# Mutating a minibinder against a Zostera marina lipid-transfer protein

The target is the non-specific lipid-transfer protein from Zostera marina.

Target sequence: MASFTSNTKMHRLSLFVVLLLATTYTASSFSCLGSLMSLISCQSYVTSQNNFPPPRSCCNAVTRLNARLTTTLLRQEACVCFKDYTSRMTNINDEKISSLPQACGLVLGFQIGTDINCTAIP

Starting binder: DNDANLQMIEILAEHLEDYSDEQLERSYQALAEKLRENGDDVDALSEAEQIYYIALSQVLVERAAEQQ

Computed backbone of the complex, before any changes:
């Protein structure tokens, strides 16, 4: 019994163009682990009770992460990630977290912290 | 997935409390060097290595604060 197959082939150039466009859709997905890794230099600051400012390495990391969070969805996902992580720790200084952008000279236009509504972040 | 990874960090950090400062610091520096050799690209570490690195940092920072 003969097989009934439709041999509709796309032009090689058109398929190549479609594949190239598909590769340009590799939008960076949010990674909670990667974001925690990028801010690891802030860990000693947010867990301390002293009055020292954040280390320069911490502020650089915050600046770089903020520059990567280019959409509302990415910022909200980062919020959920950090809120969940900090909720599991026992020695977090909530006030240092909420003031960290200002301490690094950053203006975000929205509040961060351990007890915020992540869906309200623009 | 996010919840599972964060839970694993918490569990691993608890188990790492059984190790000496020297053992933890040696393991931490090995991963830190791997990152540095790859231009500090966090994706150079596997997901398991990222969990390990975060847990190591957490315990070492906590121990340093206790020496104060």
């Amino acid at each position: 019994m003969a097989s009934f197959t439709s041999n509709t082939k796309m032009h090689r150039l058109s398929l190549f163009v479609v594949l190239l466009l598909a590769t340009t859709y590799t939008a960076s997905s949010f990674s909670c682990l990667g974001s925690l890794m990028s801010l690891i230099s802030c860990q000693s600051y947010v867990t301390s009770q002293n009055n020292f400012p954040p280390p320069r390495s911490c502020c650089n990391a915050v600046t770089r992460l903020n520059a990567r969070l280019t959409t509302t969805l990415l910022r909200q996902e980062a919020c959920v990630c950090f809120k969940d992580y900090t909720s599991r720790m026992t020695n977090i200084n909530d006030e240092k977290i909420s003031s960290l952008p200002q301490a690094c000279g950053l203006v975000l236009g929205f509040q961060i912290g351990t007890d915020i509504n992540c869906t309200a972040i623009p | 997935d996010n919840d599972a990874n964060l839970q694993m960090i918490e569990i691993l950090a608890e188990h790492l409390e059984d190790y000496s400062d020297e053992q933890l610091e040696r393991s931490y520096q090995a991963l830190a060097e791997k990152l540095r050799e790859n231009g500090d690209d966090v994706d150079a570490l596997s997901e398991a290595e990222q969990i390990y690195y975060i847990a190591l940092s957490q315990v070492l920072v906590e121990r340093a604060a206790e020496q104060q």

All structures and binding effects described here come from computational prediction, not from measurement.

## Q7→F + Q50→D + I51→L

In the Q7→F + Q50→D + I51→L variant, the binder's predicted hold on the target was much weaker than the starting design's. On the binder's third helix, Q50 had rested against target L33 and M37, and I51 against L33, while binder Q7 only grazed target R88. The variant could not be placed reliably on the target. A short, charged aspartate is a poor partner for leucine and methionine, which makes Q50→D a plausible cause, though it was not tested alone.

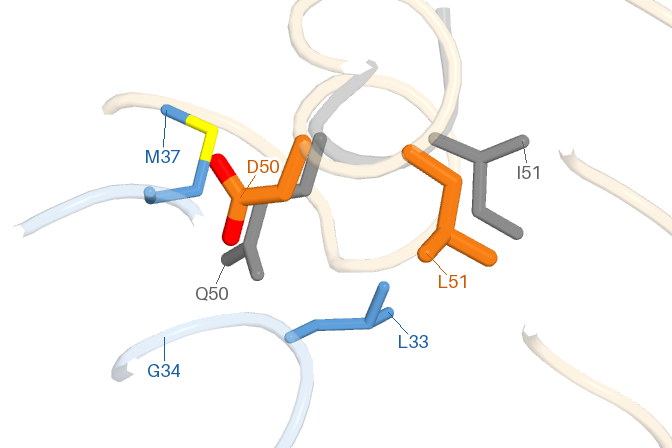
Q50→D and I51→L laid onto the parent's pose near target L33, G34 and M37, with old side chains gray, new ones orange and target residues blue. Each close-up shows one of several predicted models, with close polar atoms joined by dashes; the text counts only contacts that most of the models share.

## I9→V + L45→N + I54→T

Carrying I9→V + L45→N + I54→T, the binder was predicted to bind more weakly than the parent, still the starting design. Binder I54 had nestled against target L36, M37 and Y85, whereas binder I9 and L45 made only glancing contacts. The pose shifted, and none of the new side chains kept steady contact. Threonine retains isoleucine's branching but is smaller and polar, so it probably suited that greasy patch poorly.

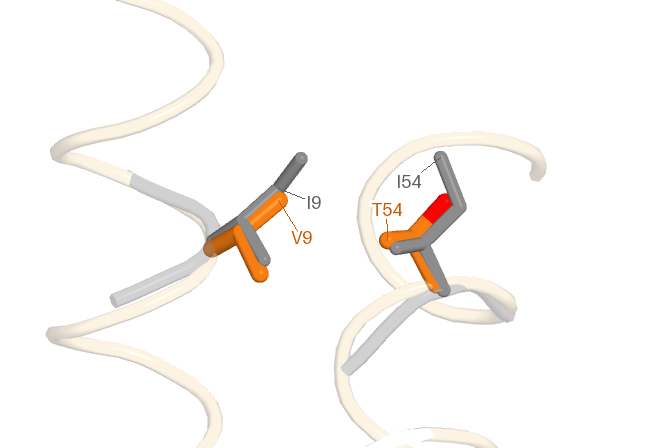
I54→T and I9→V, with the parent laid onto the variant's pose and no target residues drawn.

## N2→L + I54→V

With N2→L + I54→V, the binder was expected to attach far less firmly. Binder N2, near the start of the first helix, had leaned on target C32, and no convincing pose emerged for the variant. Valine is hydrophobic but one carbon smaller than isoleucine, so binder position 54 may need reach as well as greasiness. N2→L could also have been responsible.

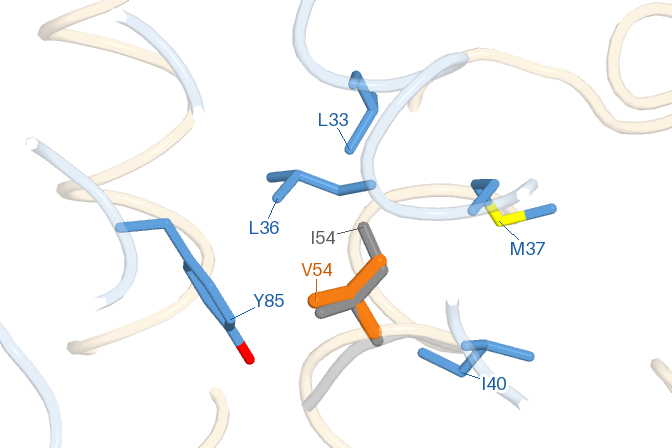
I54→V beside target L33, L36, M37, I40 and Y85.

## L45→R + I54→T

In the model, L45→R + I54→T appeared to compromise binding severely. Binder L45, in the loop before the third helix, had just brushed target M37. The binder settled into another pose, where neither R45 nor T54 had a consistent partner. Both mutations put polar groups where nonpolar ones had faced the target's M37 region, a likely reason for the loss.

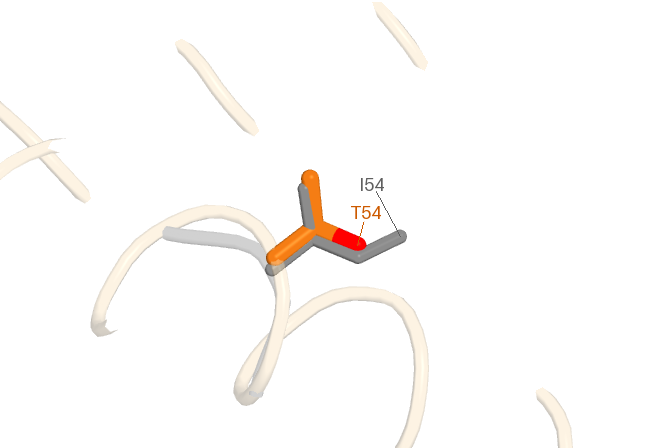
I54→T, with the parent laid onto the variant's pose and no target residues drawn.

## M8→A + V61→T

In the M8→A + V61→T variant, the computed hold on the target was stronger, and this became the new parent. Binder V61, on the third helix, had sat against target S44, and T61 met both Q43 and S44. Threonine offers nearly the same shape with a hydroxyl, which plausibly suits these polar neighbors. Binder position 8 had no steady contact before or after, though an indirect benefit from alanine remains possible.

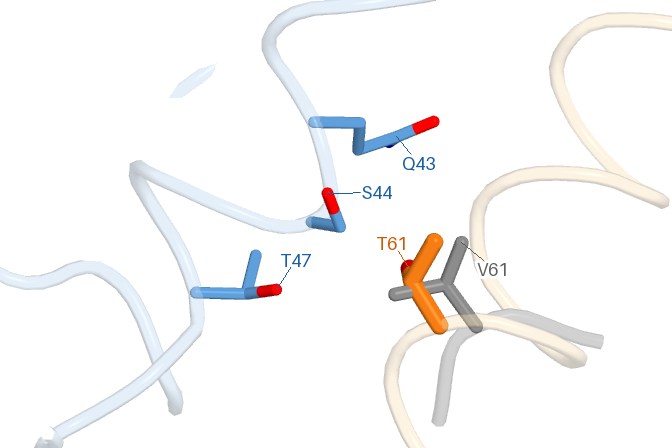
V61→T beside target Q43, S44 and T47.

## L6→K + I54→R

Carrying L6→K + I54→R, the binder was modelled as far weaker than the parent. Binder L6 had lain against target D84, Y85 and R88, and binder I54 against target L36, M37, I40 and Y85. The pose changed and both positions lost their steady contacts. Although lysine might seem a match for target D84, it would also approach the positive R88, and arginine at binder position 54 would face a largely nonpolar surface.

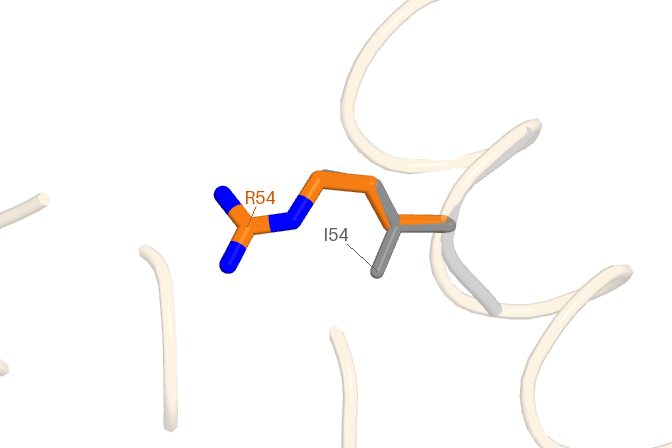
I54→R, with the parent laid onto the variant's pose and no target residues drawn.

## L6→I + S27→A + D40→G

With L6→I + S27→A + D40→G, the binder was predicted to attach less firmly. Binder I6 kept leucine's contacts with target D84, Y85 and R88 and added C32, while binder positions 27 and 40 stayed out of steady contact. The contacts therefore do not explain the decline. Isoleucine is less favorable in a helix than leucine, and glycine may have loosened the binder's loop, but both ideas are conjecture.

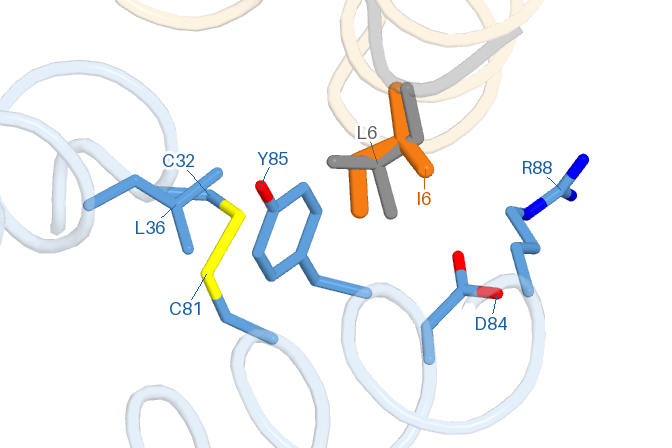
L6→I among target C32, L36, C81, D84, Y85 and R88.

## E62→Q + A65→N

By prediction, E62→Q + A65→N appeared to boost binding, and both mutations were carried forward. Near the end of the binder's third helix, A65 had scarcely reached target T47. N65 hydrogen-bonded to both the side chain and backbone of T47 and rested against target S48. An amide can donate and accept hydrogen bonds, making asparagine the likelier source of the gain. Binder position 62 only skimmed target N91 in either form.

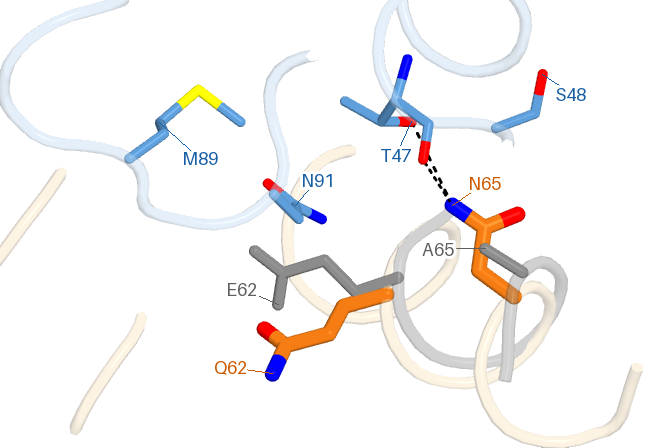
A65→N and E62→Q near target T47, S48, M89 and N91.

## E47→A + Y53→W + T61→A

In the E47→A + Y53→W + T61→A variant, the modelled hold was much weaker. Trimming binder E47 left little contact with target L33, and trimming binder T61 lost target S44 while keeping Q43. Binder W53 met target M37 and I40 as tyrosine had. The backbone of binder Q58 gained a hydrogen bond to target Q43, which evidently did not compensate. Lost packing, the bulkier ring or both may have been to blame.

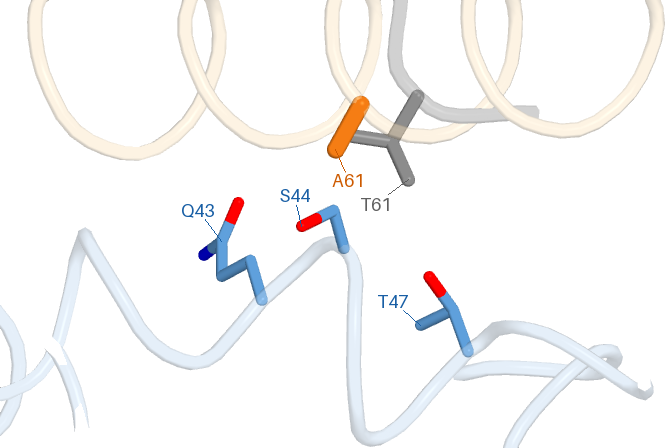
T61→A beside target Q43, S44 and T47.

## D3→R + E10→A + Q58→A

Carrying D3→R + E10→A + Q58→A, the binder was predicted to be stronger than the parent and replaced it. Binder D3 had sat near the like-charged target D84. R3 removed that pairing while only grazing target D84 and R88.

The alanines gave up attractive-looking interactions: binder E10's salt bridge to target R88, and binder Q58's hydrogen bond to target Y85 and packing against M89. Both made only light contact, while binder Q62 now settled against target N91. Relief of charge repulsion and alanine's preference for helices may have outweighed the losses, but the contributions cannot be separated.

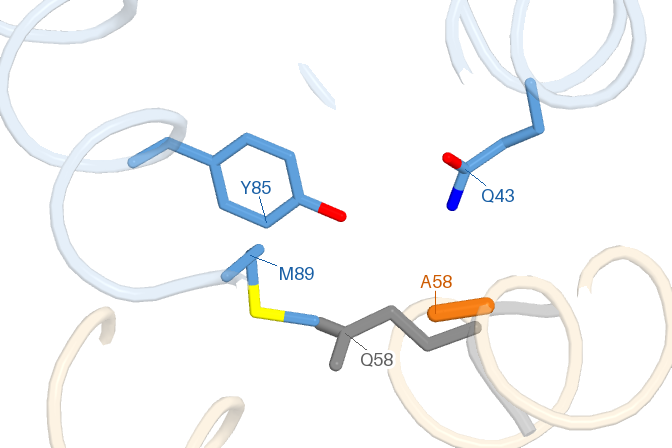
Q58→A beside target Q43, Y85 and M89.

## Y53→W + I54→L

With Y53→W + I54→L, the binder was expected to attach much less firmly. Binder W53 again kept target M37 and I40 as partners. Binder L54 held on to target L36 and M37 but lost I40 and Y85, although binder I9 now pressed against Y85. Leucine is the same size as isoleucine and branches differently, suggesting that shape matters here. The tryptophan may have shared in the damage.

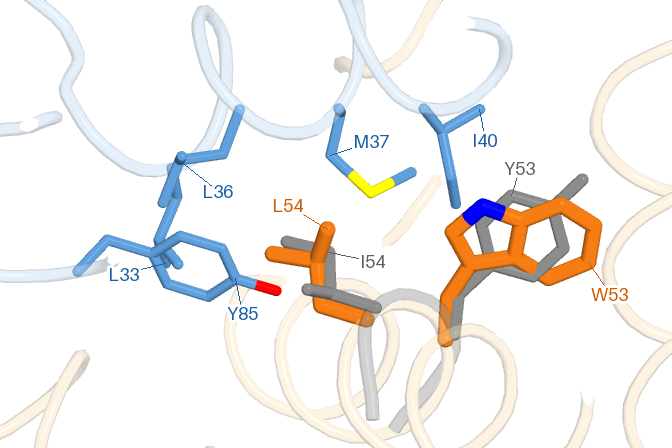
I54→L and Y53→W near target L33, L36, M37, I40 and Y85.

## Q7→E + I9→V

In the calculations, Q7→E + I9→V appeared to weaken binding. On the binder's first helix, E7 grazed target R88 as glutamine had, without forming a salt bridge. Binder I9 had lightly touched target L33, L36, Y85 and M89, whereas V9 reached only L33 and Y85. Binder N5 gained packing against target L33, but the smaller valine may have left the edge of the hydrophobic patch less well filled.

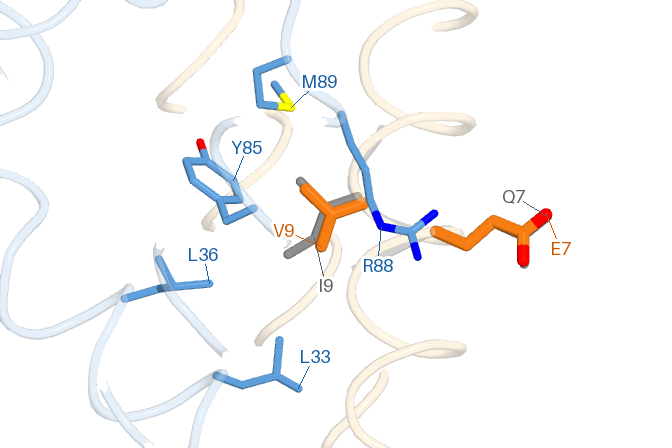
I9→V and Q7→E near target L33, L36, Y85, R88 and M89.

## L6→K + Y28→E + Y53→F

In the L6→K + Y28→E + Y53→F variant, the predicted hold was far weaker, and no reliable pose was found. In the parent, binder L6 lay against target C32, D84, Y85 and R88. Binder Y28, on the second helix, brushed target I40, and binder Y53 covered target M37 and I40. New charges beside these partly or wholly nonpolar surfaces seem a likelier cause than the loss of a tyrosine hydroxyl.

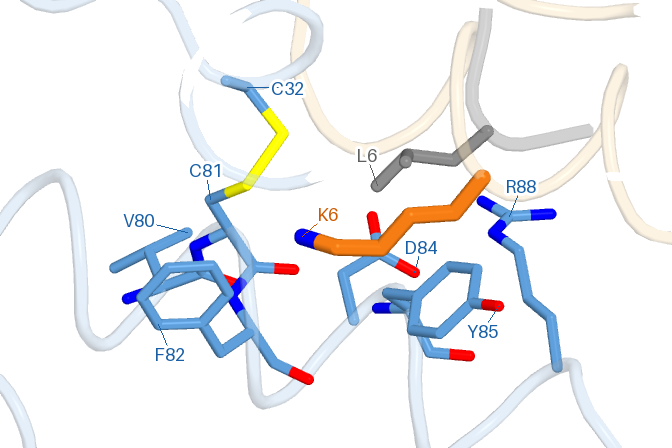
L6→K laid onto the parent's pose near target C32, C81, D84, Y85 and R88.

## Q7→E + I11→E

Carrying Q7→E + I11→E, the binder was predicted to bind about as well as the parent, which was kept. Binder E7 still only skimmed target R88, and binder position 11 had no steady contact with either side chain. These positions seem peripheral enough to tolerate a charge. That also points toward I9→V as the cause of the decline with Q7→E + I9→V.

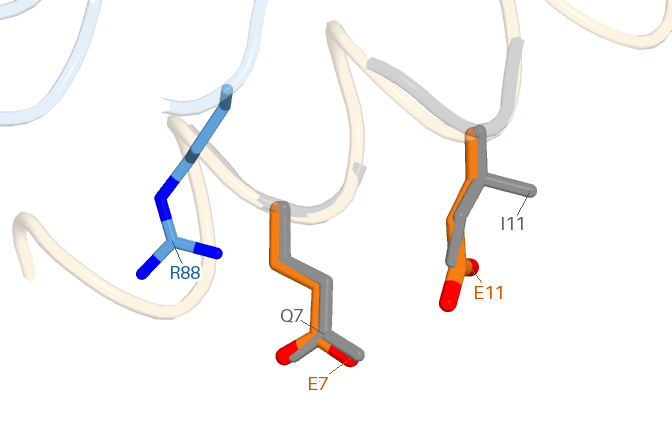
Q7→E and I11→E, with target R88 drawn.

## I51→Y + I54→T

With I51→Y + I54→T, the binder was computed to attach far less firmly. Binder I51 had packed against target L33, and binder I54 against target L36, M37, I40 and Y85. The variant had no trustworthy pose. Tyrosine may have crowded the target's L33 while threonine left the neighboring patch underfilled, consistent with the earlier I54→T variants.

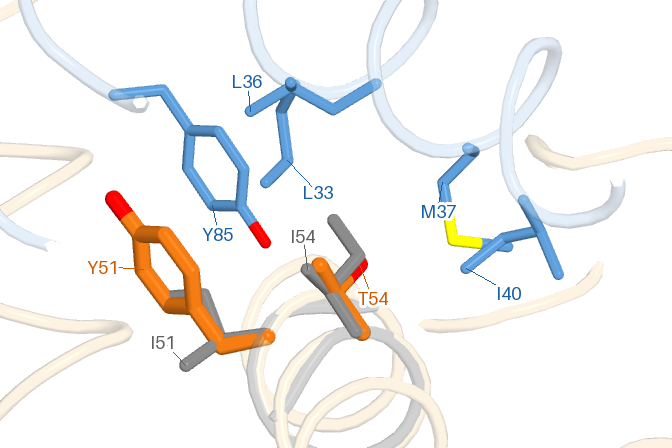
I54→T and I51→Y laid onto the parent's pose near target L33, L36, M37, I40 and Y85.

## Q7→E + D18→A

By prediction, Q7→E + D18→A appeared roughly neutral, and the parent stayed. Binder position 18, on the first helix, had no steady target contact as aspartate or alanine. Binder E7 once more made only glancing contact with target R88. Having an opposite charge nearby was apparently not enough to produce a useful interaction.

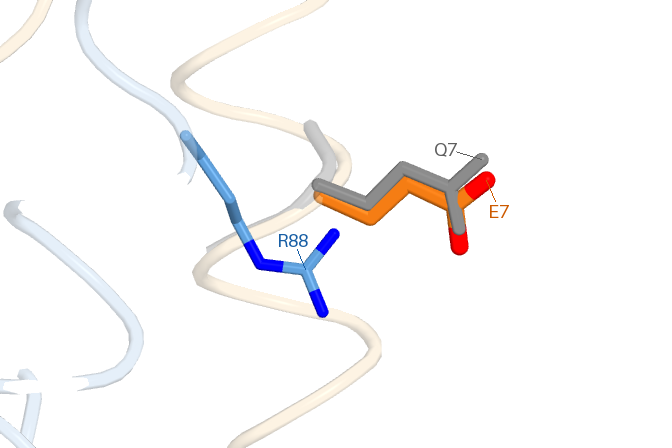
Q7→E beside target R88.

## R3→E + Y28→F + Q50→F

In the R3→E + Y28→F + Q50→F variant, the expected hold was much weaker, and the binder could not be placed with confidence. Binder E3 restored a negative charge at a position that had been near target D84. Binder Y28 had only brushed target I40, but binder Q50 had fitted against target L33 and M37, where a rigid ring may have lacked room. Either repulsion or crowding could explain the result.

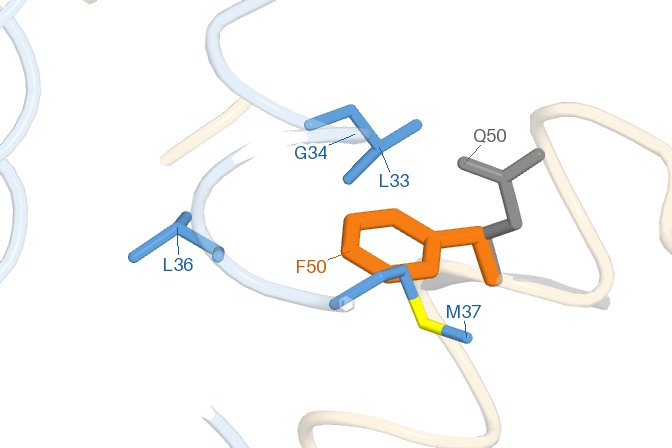
Q50→F laid onto the parent's pose near target L33, G34, L36 and M37.

## L6→I + Q50→Y

Carrying L6→I + Q50→Y, the binder was predicted to be far weaker than the parent, with no dependable pose. The mutations altered binder L6's seat against target C32, D84, Y85 and R88, and binder Q50's against target L33 and M37. L6→I had earlier accompanied a milder decline, so tyrosine may have added to the damage. With aspartate and phenylalanine also faring poorly at binder position 50, glutamine's slim, neutral side chain seemed the best fit.

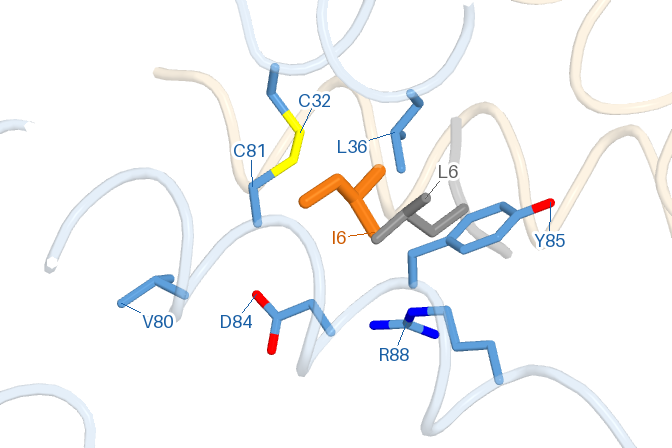
L6→I among target C32, L36, C81, D84, Y85 and R88.

## What the target wants from a binder

The best design combined M8→A + V61→T, E62→Q + A65→N and D3→R + E10→A + Q58→A. Its predicted binding was far better than the starting design's, and its interface was modelled with confidence.

Final binder: DNRANLQAIAILAEHLEDYSDEQLERSYQALAEKLRENGDDVDALSEAEQIYYIALSAVLTQRANEQQ

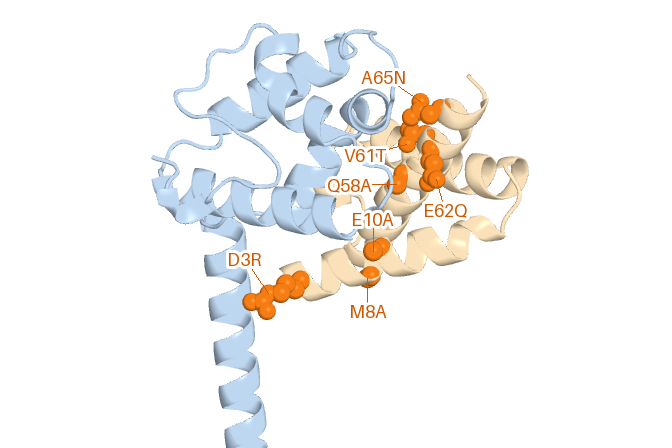
The final complex, with the target pale blue, the binder pale orange and side chains that differ from the start shown as orange spheres.

Mutations always came in groups, so preferences at single positions are inferences. The predictions favor a closely fitted cover over target L33, L36, M37, I40 and Y85. Binder I54 sat at its center, and every variant carrying threonine, valine, leucine or arginine there lost ground. Around it, they favor keeping binder Q50, I51 and Y53, supported by E47, V42, S57 and probably I9. On the first helix, they favor binder L6 against target C32, D84, Y85 and R88, with binder N2 alongside.

At the target's polar edge, the predictions favor neutral polar side chains: binder T61 by target Q43, binder Q62 by target N91, and binder N65 hydrogen-bonding to target T47. Binder E10's salt bridge and Q58's hydrogen bond appeared dispensable, and binder positions 7, 11 and 18 tolerated some change.

The predictions argue against an acidic residue at binder position 3 near target D84, charges at binder positions 6, 50 and 54, and larger rings at binder positions 50, 51 and 53. Around the hydrophobic patch, they favor preserving the exact shape, since even swaps between leucine and isoleucine came with weaker predicted binding.